# Reading a Helical Surface: A Nanobody against a DUF86 Domain Protein

## The Target and Its Site

The target was a DUF86 domain-containing protein from a Calditrichota bacterium, and the sequence shown may be only one domain of it. DUF stands for "domain of unknown function."

Target sequence: MSQRNEIYVVDILHAARLVQSFLLNVDRGAFDRDIMRQSAVIHQLMVIGEAAKHISQQFKDDHPEVPWKDMAGMRDILIHAYRRINLDEVWSAAKVHVPDLIRQIEPLMPSNQ

The binder was a nanobody, a single antibody domain that reaches its target through three loops, CDR1, CDR2 and CDR3. Both chains are numbered sequentially from their first residue. All structures and binding effects described here were computed, and none was measured.

Starting nanobody sequence: QVQLQESGGGSVQAGGSLTLSCAASGYTSNINSMGWFRQAPGKENEGVAAITYAGWFITYADSVKGRFTISRDNAKDTVYLRMNSLKPEDTAIYYCASSNEPRLTLDLDLYWGQGTQVTVSS

Co-folded model of the target and the binder:
Amino acid sequence: MSQRNEIYVVDILHAARLVQSFLLNVDRGAFDRDIMRQSAVIHQLMVIGEAAKHISQQFKDDHPEVPWKDMAGMRDILIHAYRRINLDEVWSAAKVHVPDLIRQIEPLMPSNQ
Amino acid sequence: QVQLQESGGGSVQAGGSLTLSCAASGYTSNINSMGWFRQAPGKENEGVAAITYAGWFITYADSVKGRFTISRDNAKDTVYLRMNSLKPEDTAIYYCASSNEPRLTLDLDLYWGQGTQVTVSS
Repeated sequence: MSQRNEIYVVDILHAARLVQSFLLNVDRGAFDRDIMRQSAVIHQLMVIGEAAKHISQQFKDDHPEVPWKDMAGMRDILIHAYRRINLDEVWSAAKVHVPDLIRQIEPLMPSNQ
Repeated sequence: QVQLQESGGGSVQAGGSLTLSCAASGYTSNINSMGWFRQAPGKENEGVAAITYAGWFITYADSVKGRFTISRDNAKDTVYLRMNSLKPEDTAIYYCASSNEPRLTLDLDLYWGQGTQVTVSS
């Protein structure tokens, strides 16, 4: 049970770090013009949301500082959005919220012990 | 069962400000999104503002963008709507709503408050 949560924590952090790397030195205008980068960012945001859905409720209750509900809801919002993609929502999630998420998730990383 | 209680409505002159509050009680652990709808006389119910649990996603009706701000305090299970630069067309009954889903839309089964009147005189 706890090992399954650890797998998903690792997946979340990995995807979140990829989002940051995809947007390194990228301003909003460049992001708006780059459909490939948009797709890559959206995919990793969806990975974060899917992984959050698999985390146990007890683990979520133990770490209330992490925005589990918004992470899990991200896929539902982004699936609707890609039929009518709202780049403001994607940009805000990726640039404003993912850095905070990384800081919140890093302490939860499993030890190799 | 979720109960929603609005407060903060009233009368104000155009250009004025009001802040609405909505406190949730009962079985609140499953609440996801919260927000506000309004209904003016003779008009259909329209969404005004919505906010997800941690505030990652916030939506406003085009008619209120830049003037209204939604926020929430999860320690109090309360959502707020700060309304600035009020116009006569903002006159309506404002209803608090909540959903167990991340979207706050009329096609979902929403929990509703009783409504609070906002009247903006010219």

The site lay mostly on target helices. One stretch ran from K69 through D70, M71, G73 and M74 to I77, and another from E89 through S92, A93 and H97 to L101. A loop, P64 to P67, bordered them. The surface was therefore mixed: greasy around M71, M74, I77 and L101, but charged at K69, D70 and E89.

CDR2 did most of the work in the starting design. Its W56 lay against P67, D70, M71, M74, H97 and L101, while F57 reached M74, I77 and E89. Backbone hydrogen bonds from Y53, A54, G55 and W56 converged on D70. CDR1 added backbone hydrogen bonds from S29 and I31 to K69, and CDR3 placed P102 near G73 and I77.

## The Tip of CDR2, beside P67 and D70

The first candidate carried A54R and F57L, both in CDR2. Predicted binding was about the same, so the starting design remained the working design. The small A54 had touched P67 and D70; R54 kept the backbone hydrogen bond to D70 and added a side-chain hydrogen bond to the backbone of P64. L57 still covered M74 and I77, as F57 had. One greasy side chain replacing another probably changed little there, though the two effects cannot be separated.

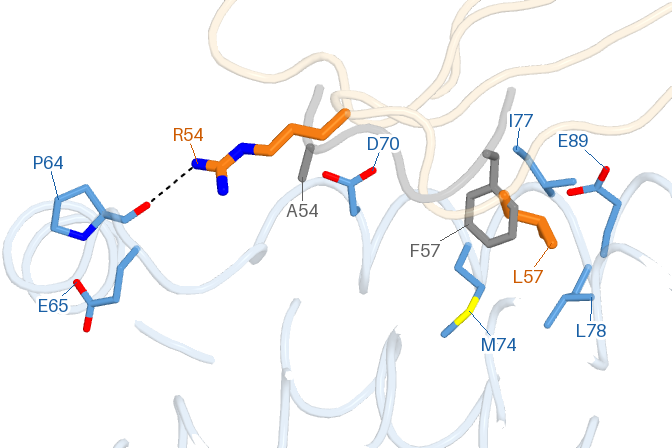
Close-up of A54R and F57L, with old side chains in gray, new ones in orange and target residues, including P64, D70, M74 and I77, in blue. In every panel, a dashed line is a polar contact in that particular model; only those that persist from model to model count as bonds in the text.

The next candidate had the single mutation A54K. Its predicted binding was stronger, and it became the working design. K54 kept the backbone hydrogen bond to D70 but gave up alanine's contact with P67. The pose shifted, bringing N32 against A72 and S33 against G73 and I77. A likely reason for the gain is that lysine's positive charge suits the neighborhood of the acidic D70, although no direct salt bridge appeared.

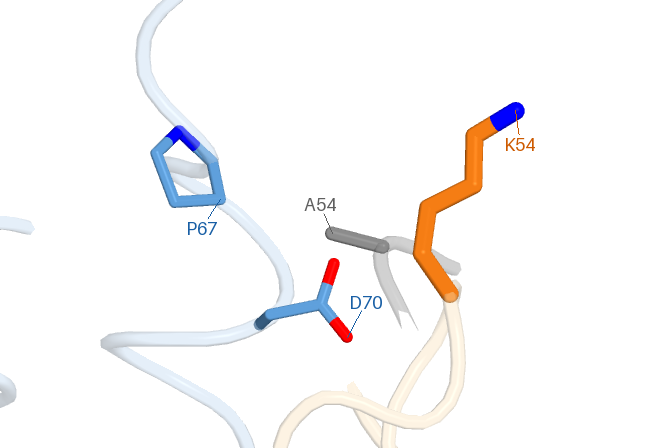
Close-up of A54K, with target residues P67 and D70.

## The K69 Contact and the Loops around It

Y53I in CDR2 was then paired with D107N in CDR3. The result was a large predicted loss, and the working design was kept. Y53 had rested on the target's K69 and hydrogen-bonded to D70 through its backbone. I53 kept only the backbone bond. Position 107 had no steady contact before or after, so the lost contact with K69 is the more visible change, but the pair alone could not settle the cause.

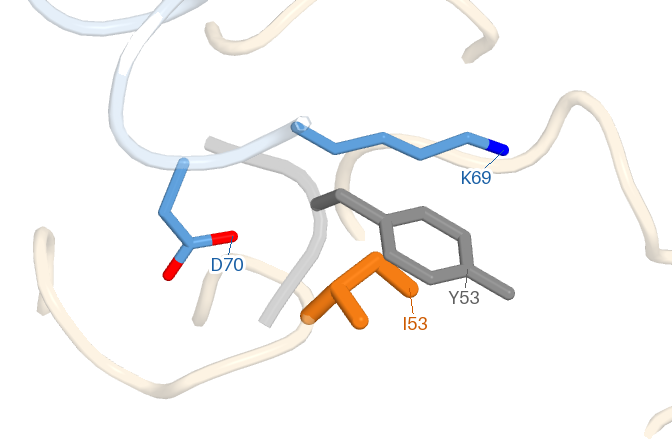
Close-up of Y53I, with target residues K69 and D70.

Another candidate combined N30S in CDR1, Y53H in CDR2 and E101G in CDR3. Predicted binding was essentially unchanged, and nothing was carried forward. H53 preserved both the contact with K69 and the backbone hydrogen bond to D70. At position 101, glycine removed a salt bridge between the binder's E101 and the target's K53. That loss might have been expected to hurt; perhaps another of the mutations offset it, but the contacts do not say.

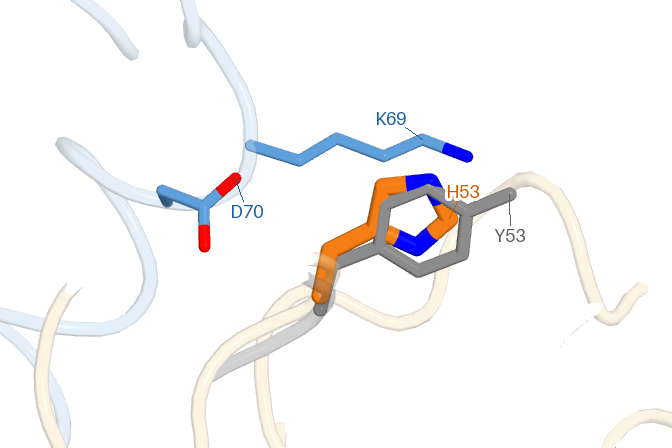
Close-up of Y53H, with target residues K69 and D70.

## The Helix Face around I77

A50F and I58N in CDR2 came together with L108S in CDR3. Predicted binding was weaker, so the working design stood. A50 had touched I77, and L108 had lain against D76, I79 and H80; F50 and S108 made no steady contact. N58, like I58, sat only at the edge of E89. Replacing a greasy leucine with a small polar serine plausibly contributed, but three mutations share the result.

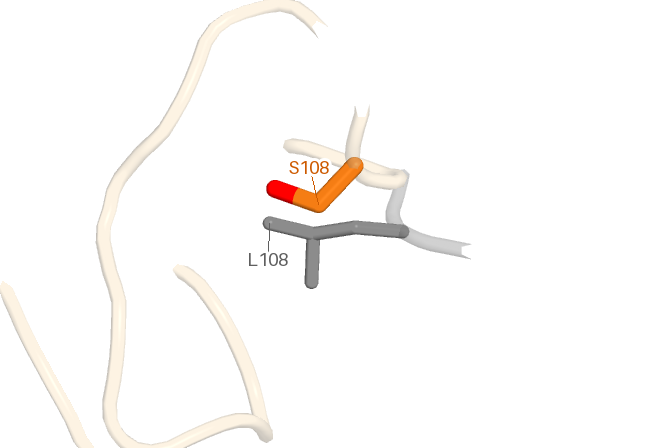
Close-up of L108S, with the old binder laid onto the new pose and no target residue close enough to be drawn.

The following candidate joined S33P in CDR1, F57I in CDR2 and R103Y in CDR3. It brought a large predicted loss and was set aside. P33 lost serine's contacts with G73 and I77. I57 still covered M74, I77 and E89, but no longer reached L78, V90 or A93 as F57 had in the working design. Y103 gained only a marginal contact with I77. The smaller side chain at 57 covered less surface, yet the blame cannot be assigned to it from this set.

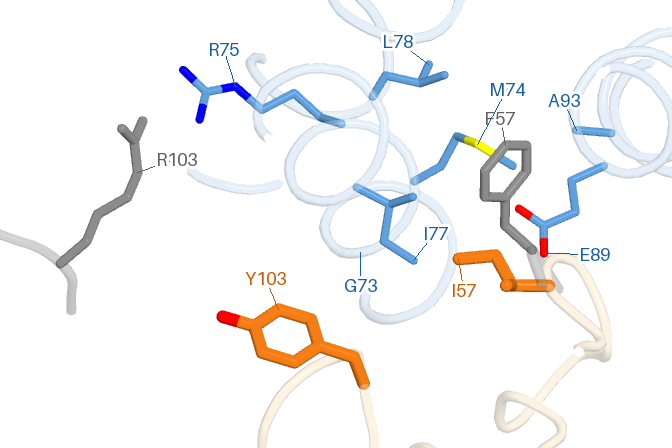
Close-up of F57I and R103Y, with target residues including M74, I77, E89 and A93.

## K69 and M74 under CDR2

Y53I was next tested alone. The predicted loss was again large, and the working design did not change. This time I53 kept both the contact with K69 and the backbone hydrogen bond to D70, so a missing contact cannot be the whole explanation. A plausible reason is that isoleucine, being purely aliphatic, offers lysine's charge neither an aromatic ring nor a polar group.

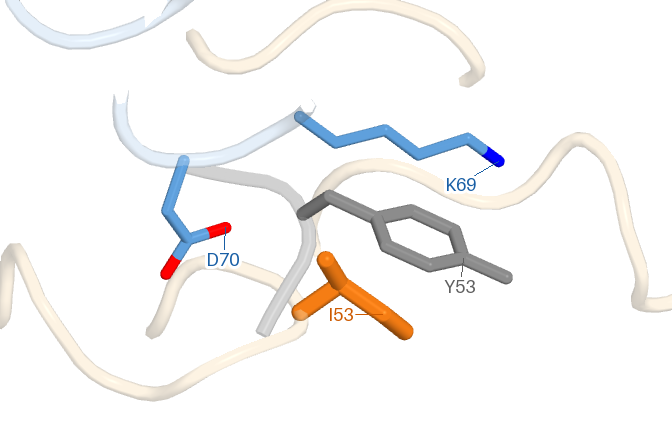
Close-up of the single mutation Y53I, with target residues K69 and D70.

Y53H and F57I were then combined. Predicted binding improved, and both mutations entered the working design. H53 kept its place against K69 but lost the backbone hydrogen bond to D70. I57 touched M74 and E89, a smaller footprint than F57 had. Elsewhere, the K54 side chain hydrogen-bonded to the backbone of P64 and lay against P67, while W56 reached A93. The shifted pose may have used K54 and W56 better, which would outweigh the smaller contact at 57; neither mutation can claim the gain alone.

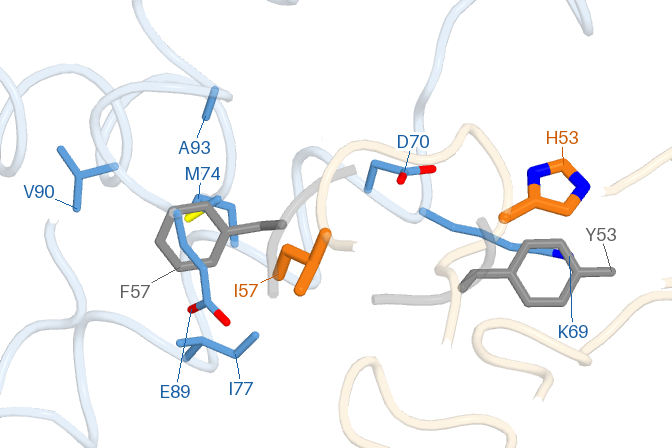
Close-up of Y53H and F57I, with target residues including K69, D70, M74 and E89.

## The Glycine Turn and the Tryptophan Beside It

G55L changed a single CDR2 residue. The predicted loss was large, and G55 was retained. The backbone hydrogen bonds from position 55 to D70 and H97 survived, but contacts around them did not: H53 left K69, K54 lost its bond to P64, and R103 lost its salt bridge with E89. Leucine's added bulk probably disturbed a turn where glycine had fitted closely.

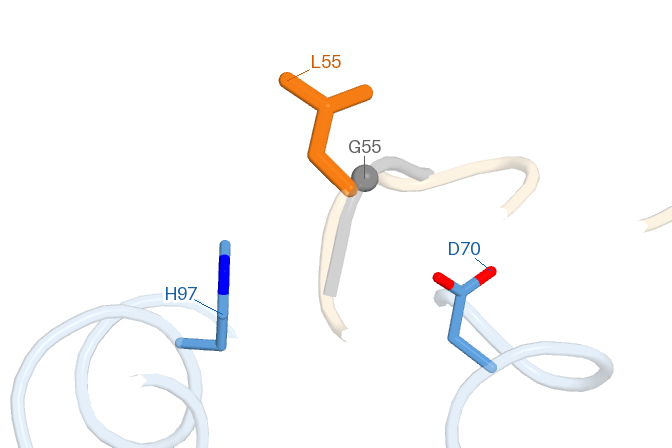
Close-up of G55L, with target residues D70 and H97.

H53W in CDR2 was paired with P102M in CDR3. Predicted binding was far weaker, and the working design was unchanged. W53 remained against K69 and even regained a backbone hydrogen bond to D70. M102, however, lost proline's contacts with G73 and I77, and K54 lost its contacts with P64 and P67. The larger ring at 53 may have forced the shift, but P102M is an equally open suspect.

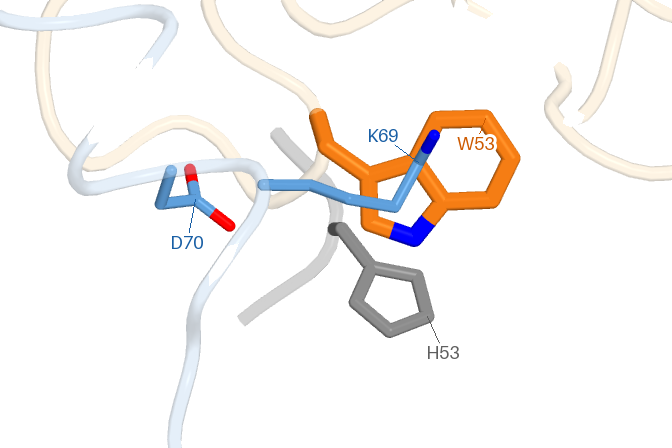
Close-up of H53W, with target residues K69 and D70.

One candidate changed three contact residues at once: G55Y and W56R in CDR2, and R103Q in CDR3. The predicted loss was large, and the model settled on no reliable binding arrangement, so new contacts cannot be read. In the working design, W56 covered P67, M71, M74, A93 and L101, and R103 formed a salt bridge with E89. Putting a charged arginine where a large aromatic side chain had met this greasy surface is a likely part of the problem.

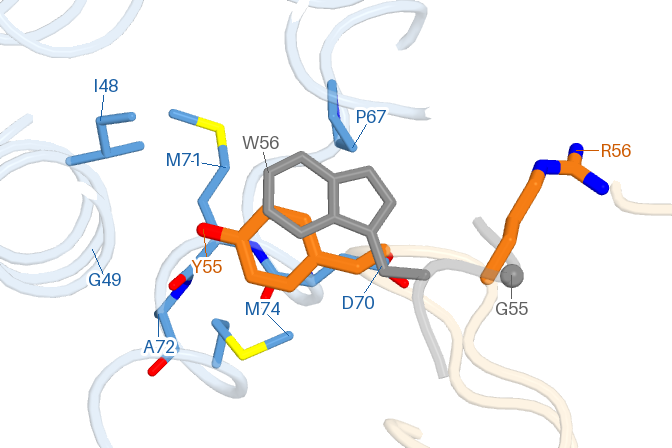
Close-up of G55Y and W56R, with the variant laid onto the earlier design's pose and target residues including P67, D70, M71 and M74.

## CDR1 beside K69

N30S and N32R in CDR1 were joined by T59Y in CDR2. Predicted binding fell sharply, again without a dependable pose, and the working design was kept. All three original residues had sat at the margins, N30 and N32 by K69 and T59 by E89. Arginine at 32 would bring a second positive charge toward K69, a plausible source of repulsion, though the trial does not isolate it.

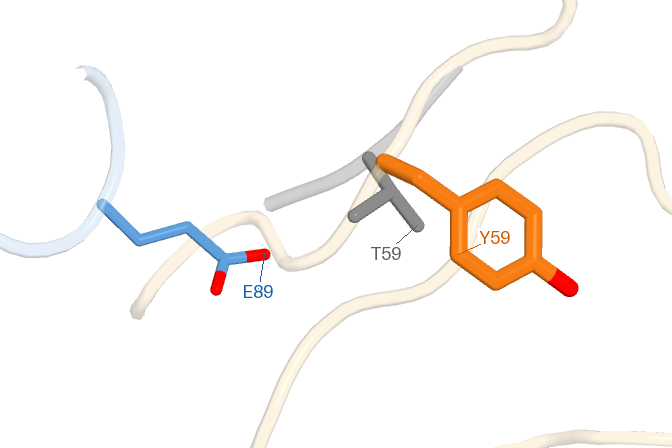
Close-up of T59Y, with the variant laid onto the earlier design's pose and target residue E89.

Another combination placed N30S in CDR1 alongside N100P and E101G in CDR3. It gave a predicted gain, and all three mutations were carried forward. S30 stayed at the edge of K69, and position 100 made no steady contact before or after. E101 had by now come close to the target's D76, so glycine removed a pairing of like charges, a reasonable partial explanation. N32 also gained a side-chain hydrogen bond to the backbone of K69. The three mutations share the credit.

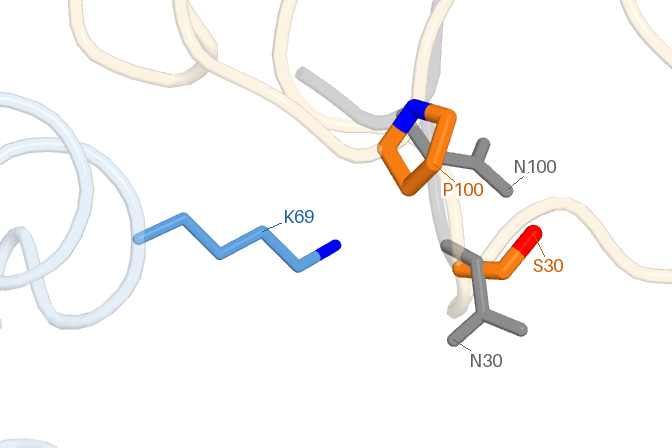
Close-up of N30S and N100P, with target residue K69.

## From the D70 Turn to E89

G55T tested the CDR2 turn with a smaller side chain than leucine. The predicted loss was still large, and the working design held. T55 lost the backbone hydrogen bond to D70 and only grazed N86 as the pose moved; N32 lost its new bond to K69. As with leucine, the likeliest reading is that this turn has little room for a side chain.

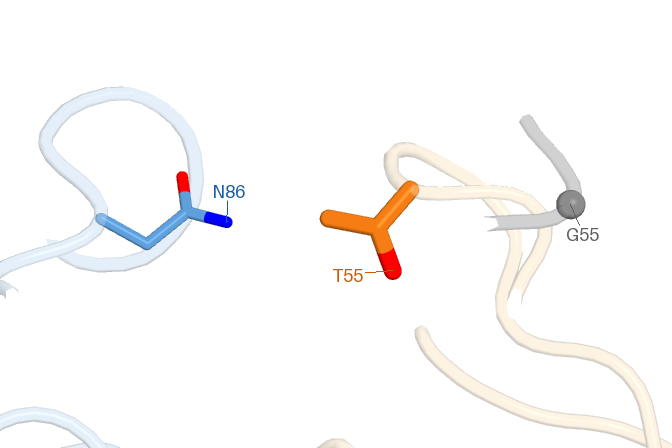
Close-up of G55T, with the old binder laid onto the new pose and target residue N86.

K54R and T59I in CDR2 were combined with P102I in CDR3. Predicted binding was much weaker, and none of the three was adopted. R54 kept lysine's contacts with P64, P67 and D70 and added E65; I102 still touched G73 and I77; I59 stayed at the edge of E89. Only N32's hydrogen bond to K69 disappeared. These contacts do not account for so large a drop.

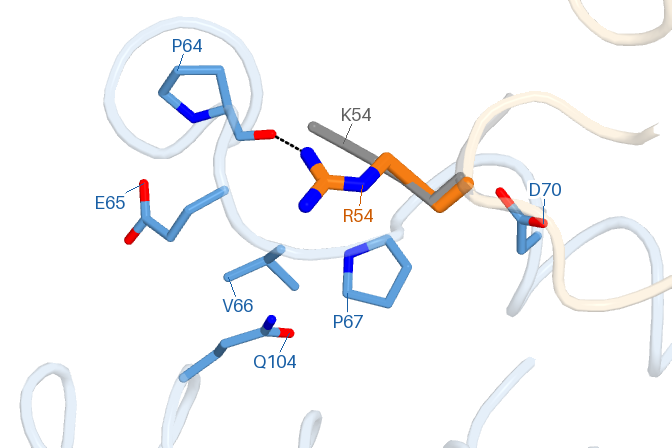
Close-up of K54R, with target residues including P64, E65, P67 and D70.

P102S and R103K altered neighboring CDR3 residues. The predicted loss was large, and the working design was not replaced. S102 gave up proline's contacts with G73 and I77, and K103 gave up arginine's contact with I77 and salt bridge with E89; both ended near the target's K53. For K103, that meant trading an opposite charge for a like one, which probably hurt, though P102S may have contributed.

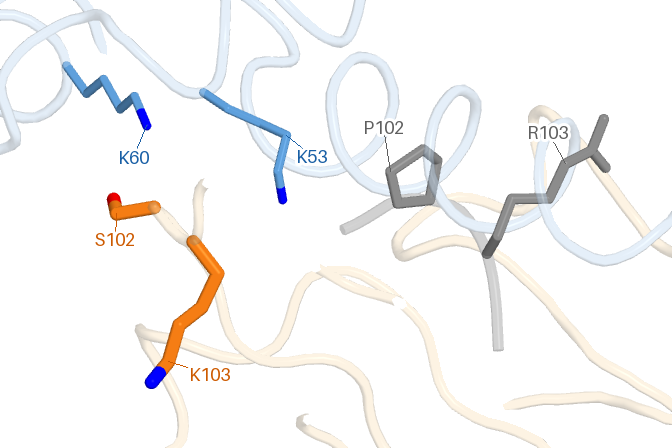
Close-up of P102S and R103K, with the old binder laid onto the new pose and target residues K53 and K60.

The best design overall was therefore the one carrying N30S, Y53H, A54K, F57I, N100P and E101G. Its predicted binding was far stronger than that of the starting nanobody, with a confident modelled interface.

Final nanobody sequence: QVQLQESGGGSVQAGGSLTLSCAASGYTSSINSMGWFRQAPGKENEGVAAITHKGWIITYADSVKGRFTISRDNAKDTVYLRMNSLKPEDTAIYYCASSPGPRLTLDLDLYWGQGTQVTVSS

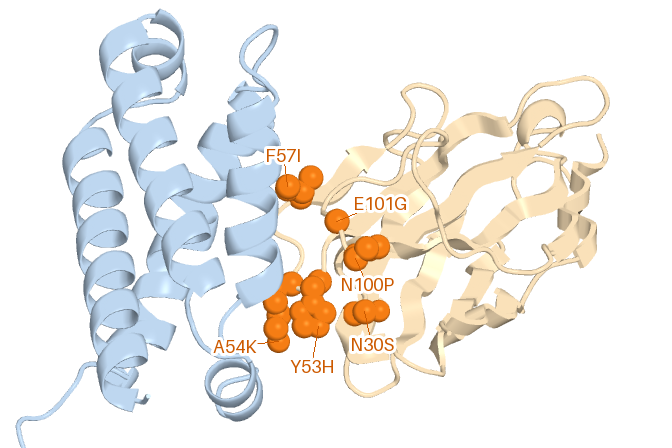
The whole final complex, with the target in pale blue, the binder in pale orange and the side chains that differ from the start as orange spheres.

## What This Target Wants from a Binder

The predictions favor a CDR2 that follows the D70 helix closely. Position 55 should stay glycine: leucine and threonine each brought a large predicted loss on their own. Position 54 suits lysine, near D70 and the P64 to P67 loop; arginine never beat the working design, but was never tested alone. At 53, beside K69, histidine or tyrosine is favored over isoleucine, while tryptophan remains unresolved.

Greasy surface around M71, M74 and L101 calls for the broad aromatic side chain of W56, though its replacement was tried only alongside others. Position 57 needs a hydrophobic side chain, and isoleucine served in the final design.

In CDR3, keeping P102 against G73 and I77 and R103 paired with E89 is the cautious choice, since changes there appeared only in losing combinations. A negative charge at 101 is best avoided when the pose brings it near D76. In CDR1, N32 suits K69's backbone, and added positive charge there looks risky. Mutations that arrived together deserve separate tests before any one of them is treated as a rule.